Scientist: The starting design is a 64-residue minibinder against a HEPN domain-containing protein from Enterobacterales.

Target sequence: MAKLPFTKQELTRAWRDATAVSNVEARQNPHRLLLFYAVECGLKAVFLTQRNLDIIDEDNAVILSHDLNKIANLVLLPKAQLLPEGVSMKNCNINKTSTPRNCHVSQLNQVWRYGGKLTGPGTITDLMLEQKLLQINAWINKEL

Starting binder: MTKEEEKRLLELKEKYKKDADFIIEFNISMYKETGEAYEGEDPDAPEDYKEFLRLLAKFVEEVL

How does it sit?

Colleague: All the structures and binding outcomes here are computed, and none is measured. The binder's second helix lies against a target helix and the loop leading into it. Binder Phe22 rests among target Pro84, Ile124, Met128 and Lys132, while binder Ile23, Phe26 and Tyr38 also gather around Met128. Binder Glu25 forms a salt bridge with target Lys132. Along the target loop, Thr123 makes hydrogen bonds with binder Asp19 and Tyr49, and Thr125 makes one with binder Glu41.

Scientist: Each trial makes a replacement in the best binder so far, the template, and is compared with it. What happens with Ser29Gln, in the second helix?

Colleague: It is predicted to be harmful. Ser29 only grazes target Gln135, and with glutamine the binder has no reliable placement, so there are no new contacts to explain the loss. The starting design remains the template.

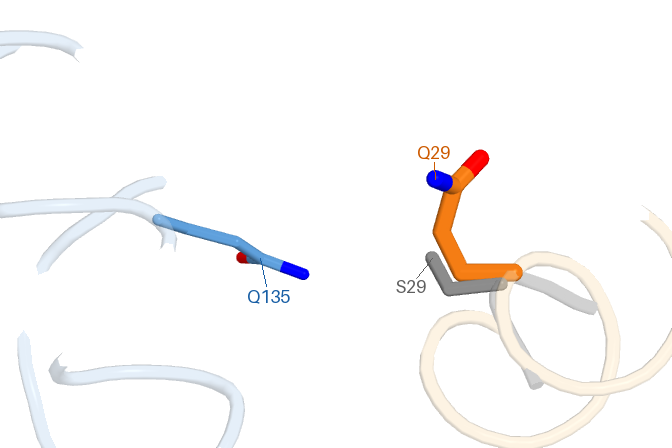
Ser29Gln near target Gln135, with the variant laid onto the earlier pose; in close-ups the old side chain is gray, the new one orange and target residues blue. In every panel, a dashed line is a polar contact in that particular model; a bond that most other predictions lack is treated as absent in the text.

Scientist: What about Tyr49Phe, in the third helix?

Colleague: This replacement is predicted to be helpful, and it enters the template. Removing the hydroxyl gives up a hydrogen bond to the backbone of target Thr123, but the ring still lies against that residue. A partly buried hydroxyl has to shed water, and perhaps this bond does not repay the cost.

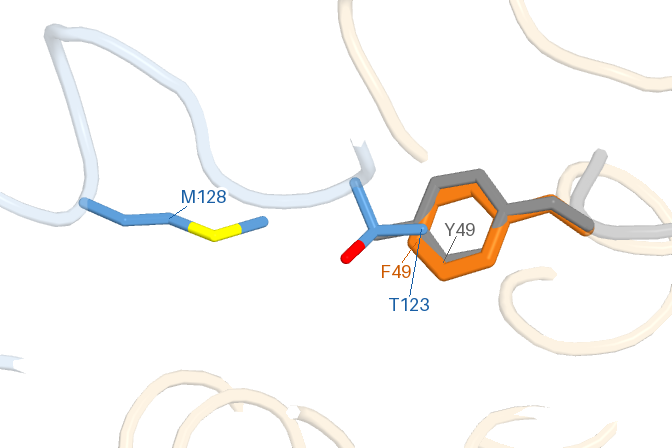
Tyr49Phe with target Thr123 and Met128.

Scientist: And Glu33Tyr, farther along the second helix?

Colleague: The prediction is that it is harmful. Glu33 just brushes target Gln131, and tyrosine finds no lasting partner. Binder Phe26 also loses its contact with target Leu127, so the added ring seems to bring nothing in return.

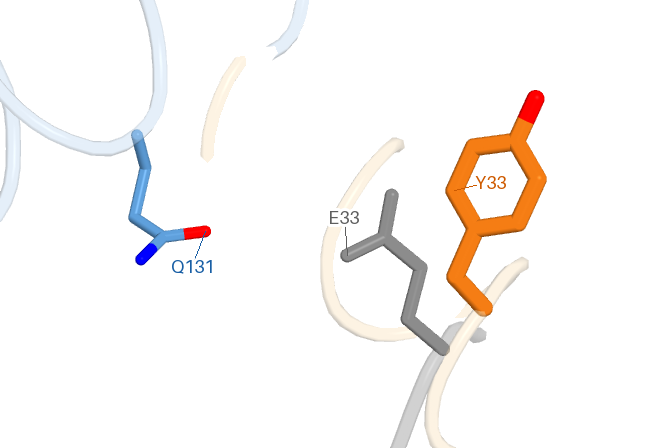
Glu33Tyr with target Gln131.

Scientist: How does Phe22Gln fare, near the start of that helix?

Colleague: It is predicted to be very harmful. In the template, Phe22 touches target Pro84, Ile124, Met128, Leu129 and Lys132, a largely nonpolar pocket if we include the lysine's carbon chain. The glutamine variant has no dependable pose. An amide is probably a poor substitute for a broad hydrophobic ring there.

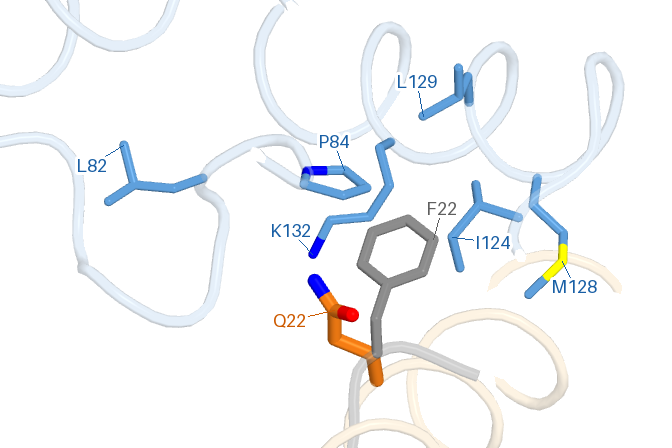
Phe22Gln with target Leu82, Pro84, Ile124, Met128, Leu129 and Lys132.

Scientist: What does Ile23Leu do, next door?

Colleague: That trial is predicted to be harmful. Ile23 leans on target Met128, whereas with leucine the binder's position becomes uncertain. The two side chains have the same size and similar hydrophobicity, which suggests that the location of the branch matters.

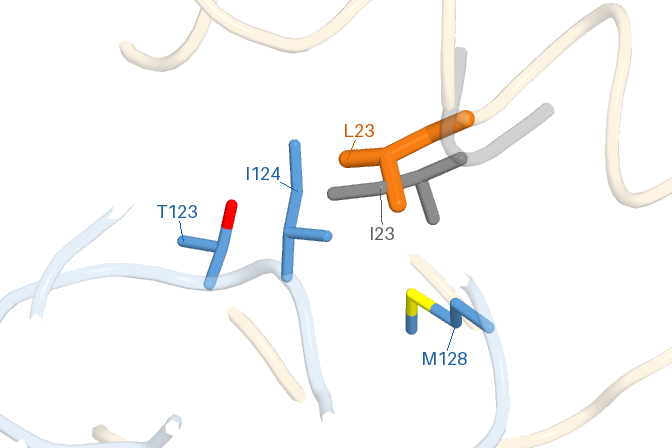
Ile23Leu with target Thr123, Ile124 and Met128.

Scientist: And Phe22Trp, in the same helix?

Colleague: Tryptophan is predicted to be helpful, and joins Phe49 in the template. It keeps all the phenylalanine's partners, adds target Leu83 and forms a hydrogen bond to the backbone of target Leu82. Its indole offers a wider surface and an NH donor, which plausibly suits a nonpolar pocket with a backbone carbonyl at its edge.

The binder also shifts. Its Ser29 now bonds to target Gln81, its Met30 meets target Gln131, and its Phe49 reaches target Met128. In exchange, binder Ile23 leaves Met128, binder Phe26 leaves target Leu127, and binder Glu41 loses its bond to target Thr125.

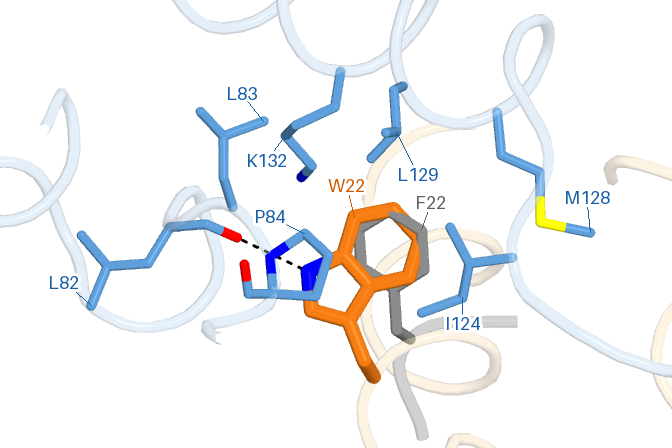
Phe22Trp with target Leu82, Leu83, Pro84, Ile124, Met128, Leu129 and Lys132.

Scientist: What about Pro46Leu, in the loop before the third helix?

Colleague: It is predicted to be strongly harmful. Pro46 only skims target Pro121 and Gly122, and leucine makes no stable contact. Elsewhere, binder Asp19 and Ser29 lose their hydrogen bonds to target Thr123 and Gln81 respectively, and binder Trp22 parts from target Leu83. Proline restricts the backbone, so it may hold the loop in a shape that supports distant contacts.

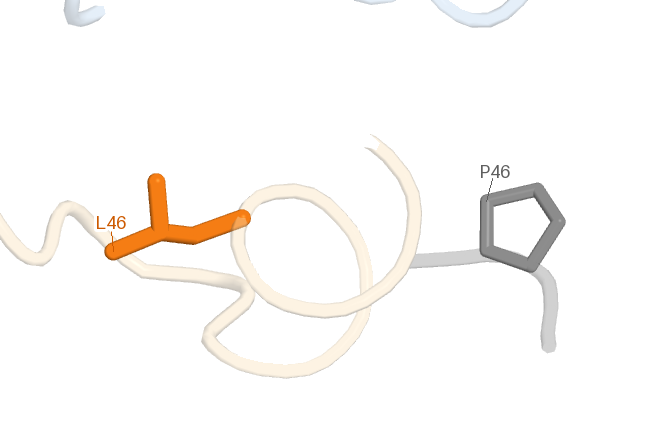
Pro46Leu, with the old binder laid onto the new pose and no target residue near enough to draw.

Scientist: How does Ser29Gln fare in the present template?

Colleague: Here it is predicted to be helpful, and it is carried forward. Serine's hydrogen bonds to target Gln81 and Gln135 give way to glutamine resting on target Ala80, which binder Glu25 now touches too. The shifted pose may put Ala80 within reach of the longer side chain. Both Phe49 and Trp22 have arrived since the first trial, so the reversal cannot be assigned to either alone, but it shows how much a replacement depends on its surroundings.

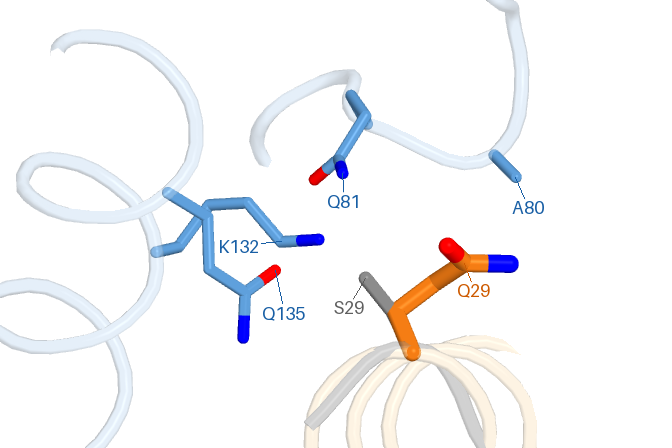
Ser29Gln with target Ala80, Gln81, Lys132 and Gln135.

Scientist: What comes of Phe26Val, in the middle of the second helix?

Colleague: Valine is predicted to be very harmful. Phe26 spans target Met128, Gln131 and Lys132, and valine no longer reaches the lysine. Binder Glu25 and Gln29 both leave target Ala80, and binder Asp19 loses its bond to target Thr123. Binder Met30 gains target Leu127 and Met128, but that rearrangement apparently cannot make up for the missing ring.

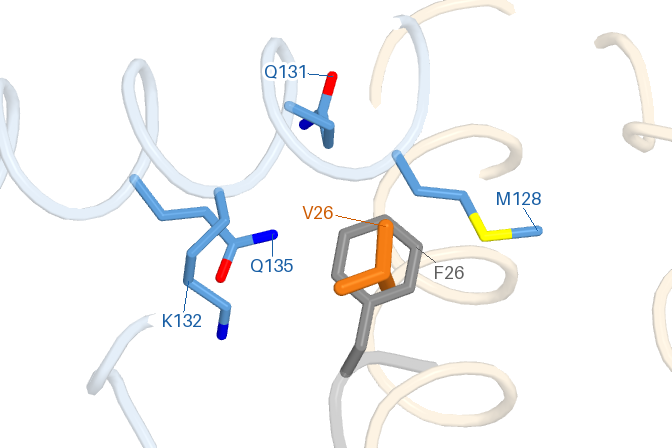
Phe26Val with target Met128, Gln131, Lys132 and Gln135.

Scientist: And Trp22Phe, which restores the original residue?

Colleague: That is predicted to be very harmful. Trp22 fills the pocket and bonds to the backbone of target Leu82, while the phenylalanine variant cannot be placed with confidence. The first trial also pairs Phe22 with Gln29 and gives an uncertain pose, so Gln29 may be useful only alongside tryptophan.

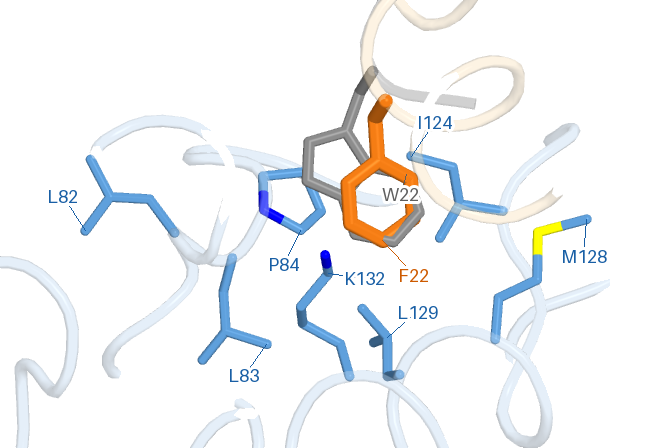
Trp22Phe with target Leu82, Leu83, Pro84, Ile124, Met128, Leu129 and Lys132.

Scientist: What about Asp42Asn, in the loop between the second and third helices?

Colleague: This one is predicted to be harmful. Aspartate lies against target Thr119, while asparagine only brushes target Gly120, although binder Pro46 settles onto target Pro121. The shapes are so similar that the lost negative charge may matter, but the template shows no salt bridge here to confirm it.

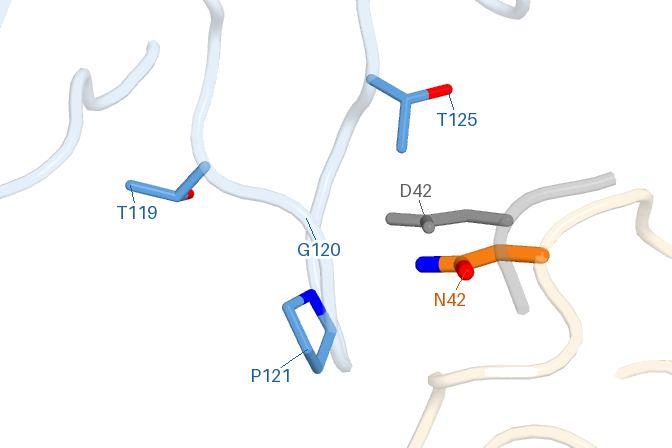
Asp42Asn with target Thr119, Gly120, Pro121 and Thr125.

Scientist: Back in the second helix, how does Ile23Phe do?

Colleague: It is predicted to be severely harmful. In this template Ile23 touches target Ile124, and with phenylalanine no trustworthy pose emerges. Taken with the leucine trial, this suggests a space that suits isoleucine's shape, where being hydrophobic is not enough.

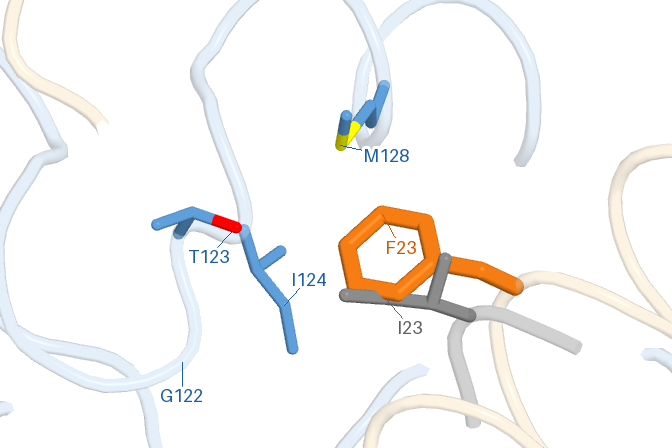
Ile23Phe with target Gly122, Thr123, Ile124 and Met128.

Scientist: And Met30Arg, two turns along?

Colleague: Arginine is predicted to be harmful. Methionine rests against target Gln131, whereas arginine makes only glancing contact with it and with target Gln135. Binder Glu33 gains a hydrogen bond to target Gln81, but binder Tyr16 and Phe49 come off target Thr123. The charged side chain may prefer water to the surface methionine covers.

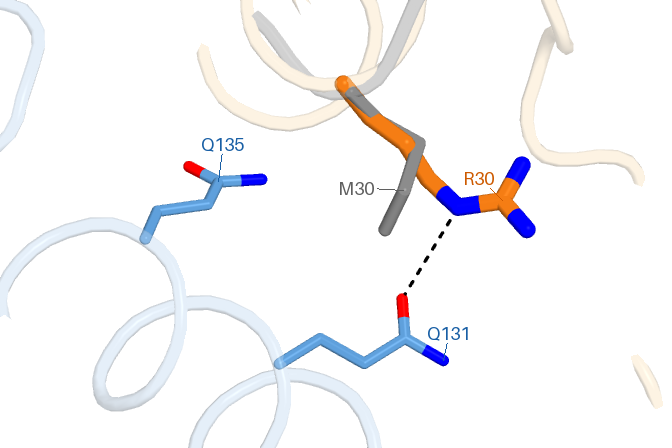
Met30Arg with target Gln131 and Gln135.

Scientist: What does the neighbouring Gln29Leu do?

Colleague: The replacement is predicted to be harmful. Leucine keeps the contact with target Ala80 and adds target Gln81, while binder Tyr16 moves from target Thr123 to Gly122. These contacts do not readily explain the result. Possibly this glutamine-rich edge of the site suits a polar side chain better.

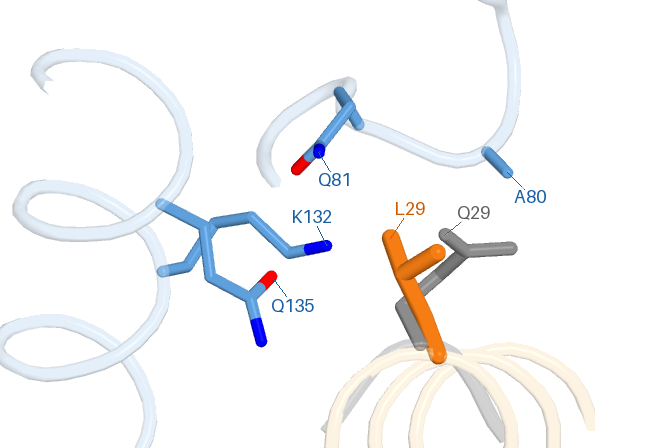
Gln29Leu with target Ala80, Gln81, Lys132 and Gln135.

Scientist: How about Trp22Glu?

Colleague: It is predicted to be very harmful. The indole's nonpolar contacts and its bond to target Leu82 give way to a binder with no settled pose. Glutamate cannot donate that hydrogen bond, and burying its charge beside target Ile124, Met128 and Leu129 would probably be costly.

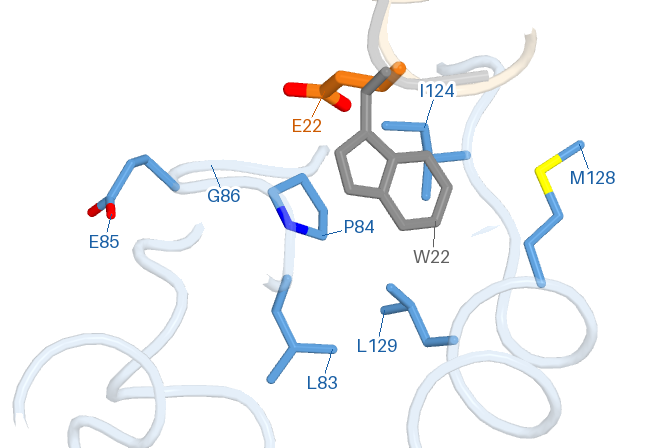
Trp22Glu, laid onto the earlier pose, with target Leu83, Pro84, Glu85, Gly86, Ile124, Met128 and Leu129.

Scientist: And Phe49Asp, in the third helix?

Colleague: Aspartate there is predicted to be strongly harmful. The ring lies against target Thr123 and Met128, while aspartate instead touches target Pro121 and bonds to the backbone of Gly122. Binder Asp42 gains a salt bridge with target Lys117, but Thr123 loses its contact with binder Tyr16 and its bond with binder Asp19. The new polar interactions seem a poor trade for aromatic packing.

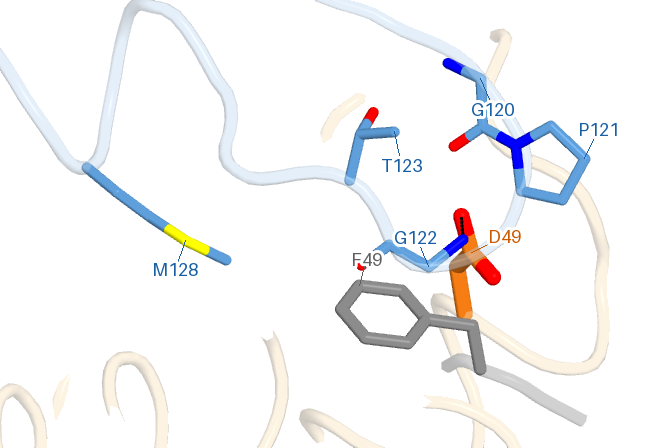
Phe49Asp with target Gly120, Pro121, Gly122, Thr123 and Met128.

Scientist: What happens with Glu25Lys, a charge reversal in the second helix?

Colleague: It is predicted to be harmful. Either side chain touches target Ala80, but binder Gln29 moves from Ala80 to target Gln135, which also bonds to the backbone of binder Phe26. Lysine might be repelled by target Lys132, though that is tentative, since the starting salt bridge is absent from this template.

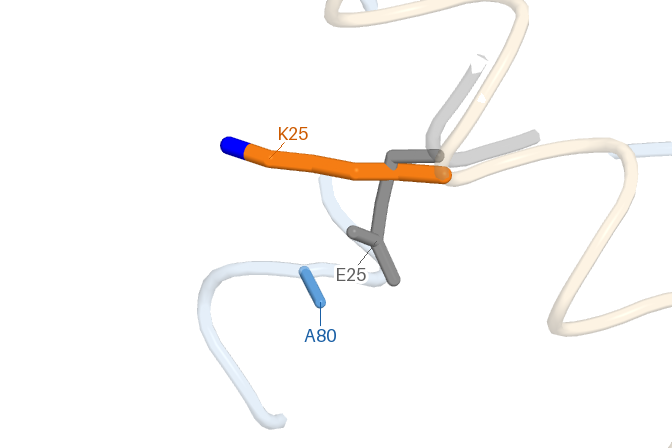
Glu25Lys with target Ala80.

Scientist: And Ile23Pro, in the same helix?

Colleague: Proline is predicted to be very harmful. The contact at this position moves from target Ile124 to Thr123. Binder Asp19 also leaves Ile124, and binder Trp22 loses its bond to target Leu82, despite new polar links such as binder Gln29 to target Lys132. Proline lacks a backbone NH and may distort the helix right beside the tryptophan.

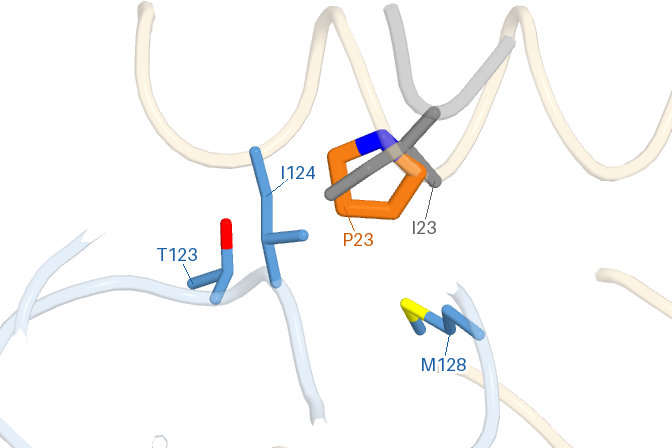
Ile23Pro with target Thr123, Ile124 and Met128.

Scientist: What about Asp19Ser, in the loop before the second helix?

Colleague: It is predicted to be helpful, and the variant becomes the template. Aspartate bonds to target Thr123, while serine bonds to the backbone of target Gly122 and still touches Ile124. Binder Tyr16 moves from Thr123 to target Pro121 and Gly122, binder Asp42 gains a hydrogen bond to target Thr119, and binder Phe49 leaves target Thr123 and Met128. A small, neutral hydroxyl may fit the backbone of this glycine-rich loop more easily than a carboxylate.

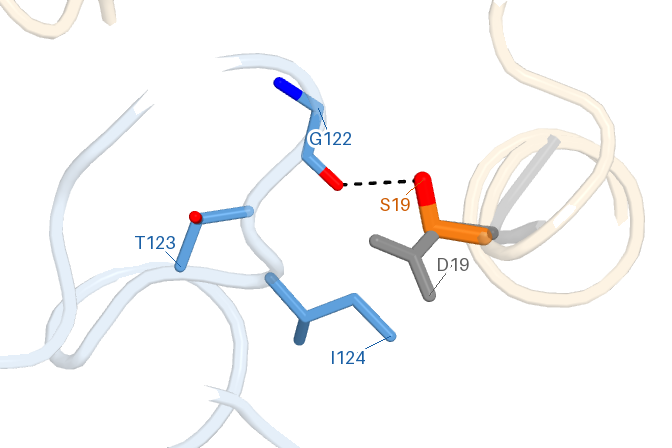
Asp19Ser with target Gly122, Thr123 and Ile124.

Scientist: Which design is best overall?

Colleague: The one carrying Asp19Ser + Phe22Trp + Ser29Gln + Tyr49Phe. It is predicted to be far better than the start, with a confidently modelled interface.

Final binder: MTKEEEKRLLELKEKYKKSADWIIEFNIQMYKETGEAYEGEDPDAPEDFKEFLRLLAKFVEEVL

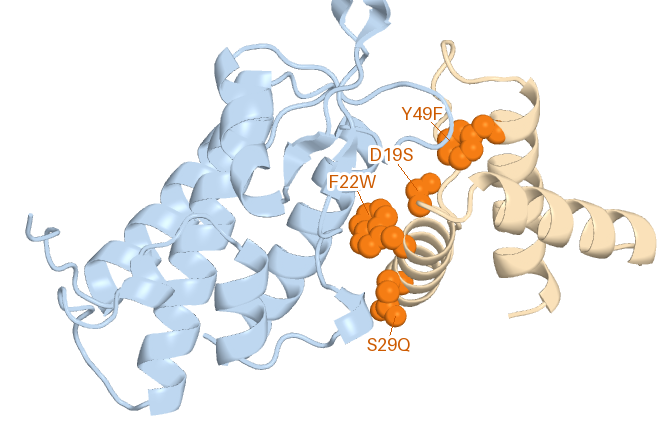
The whole final complex, with the target pale blue, the binder pale orange and side chains that differ from the start as orange spheres.

Scientist: So what does this target want from a binder?

Colleague: The predictions favor an aromatic centre on the binder's second helix. Trp22 fills the pocket around target Pro84, Ile124 and Met128 and bonds to the backbone of target Leu82, while binder Phe26 covers target Met128, Gln131 and Lys132. Beside them, binder position 23 does best with isoleucine. Toward the edge, they favor binder Glu25, Met30 and, with Trp22 present, Gln29, which ends up against target Ala80 and bonded to Gln81.

Facing the target loop from Thr119 to Ile124, they favor a small hydrogen-bonding serine at binder position 19, aspartate at 42, proline at 46 and phenylalanine at 49. On the binder they argue against glutamine or glutamate at 22, shrinking 26 to valine, reshaping 23, swapping the loop proline for leucine, a positive charge at 25 or 30, and a negative one at 49. Extra polar contacts elsewhere are not expected to make up for lost aromatic packing.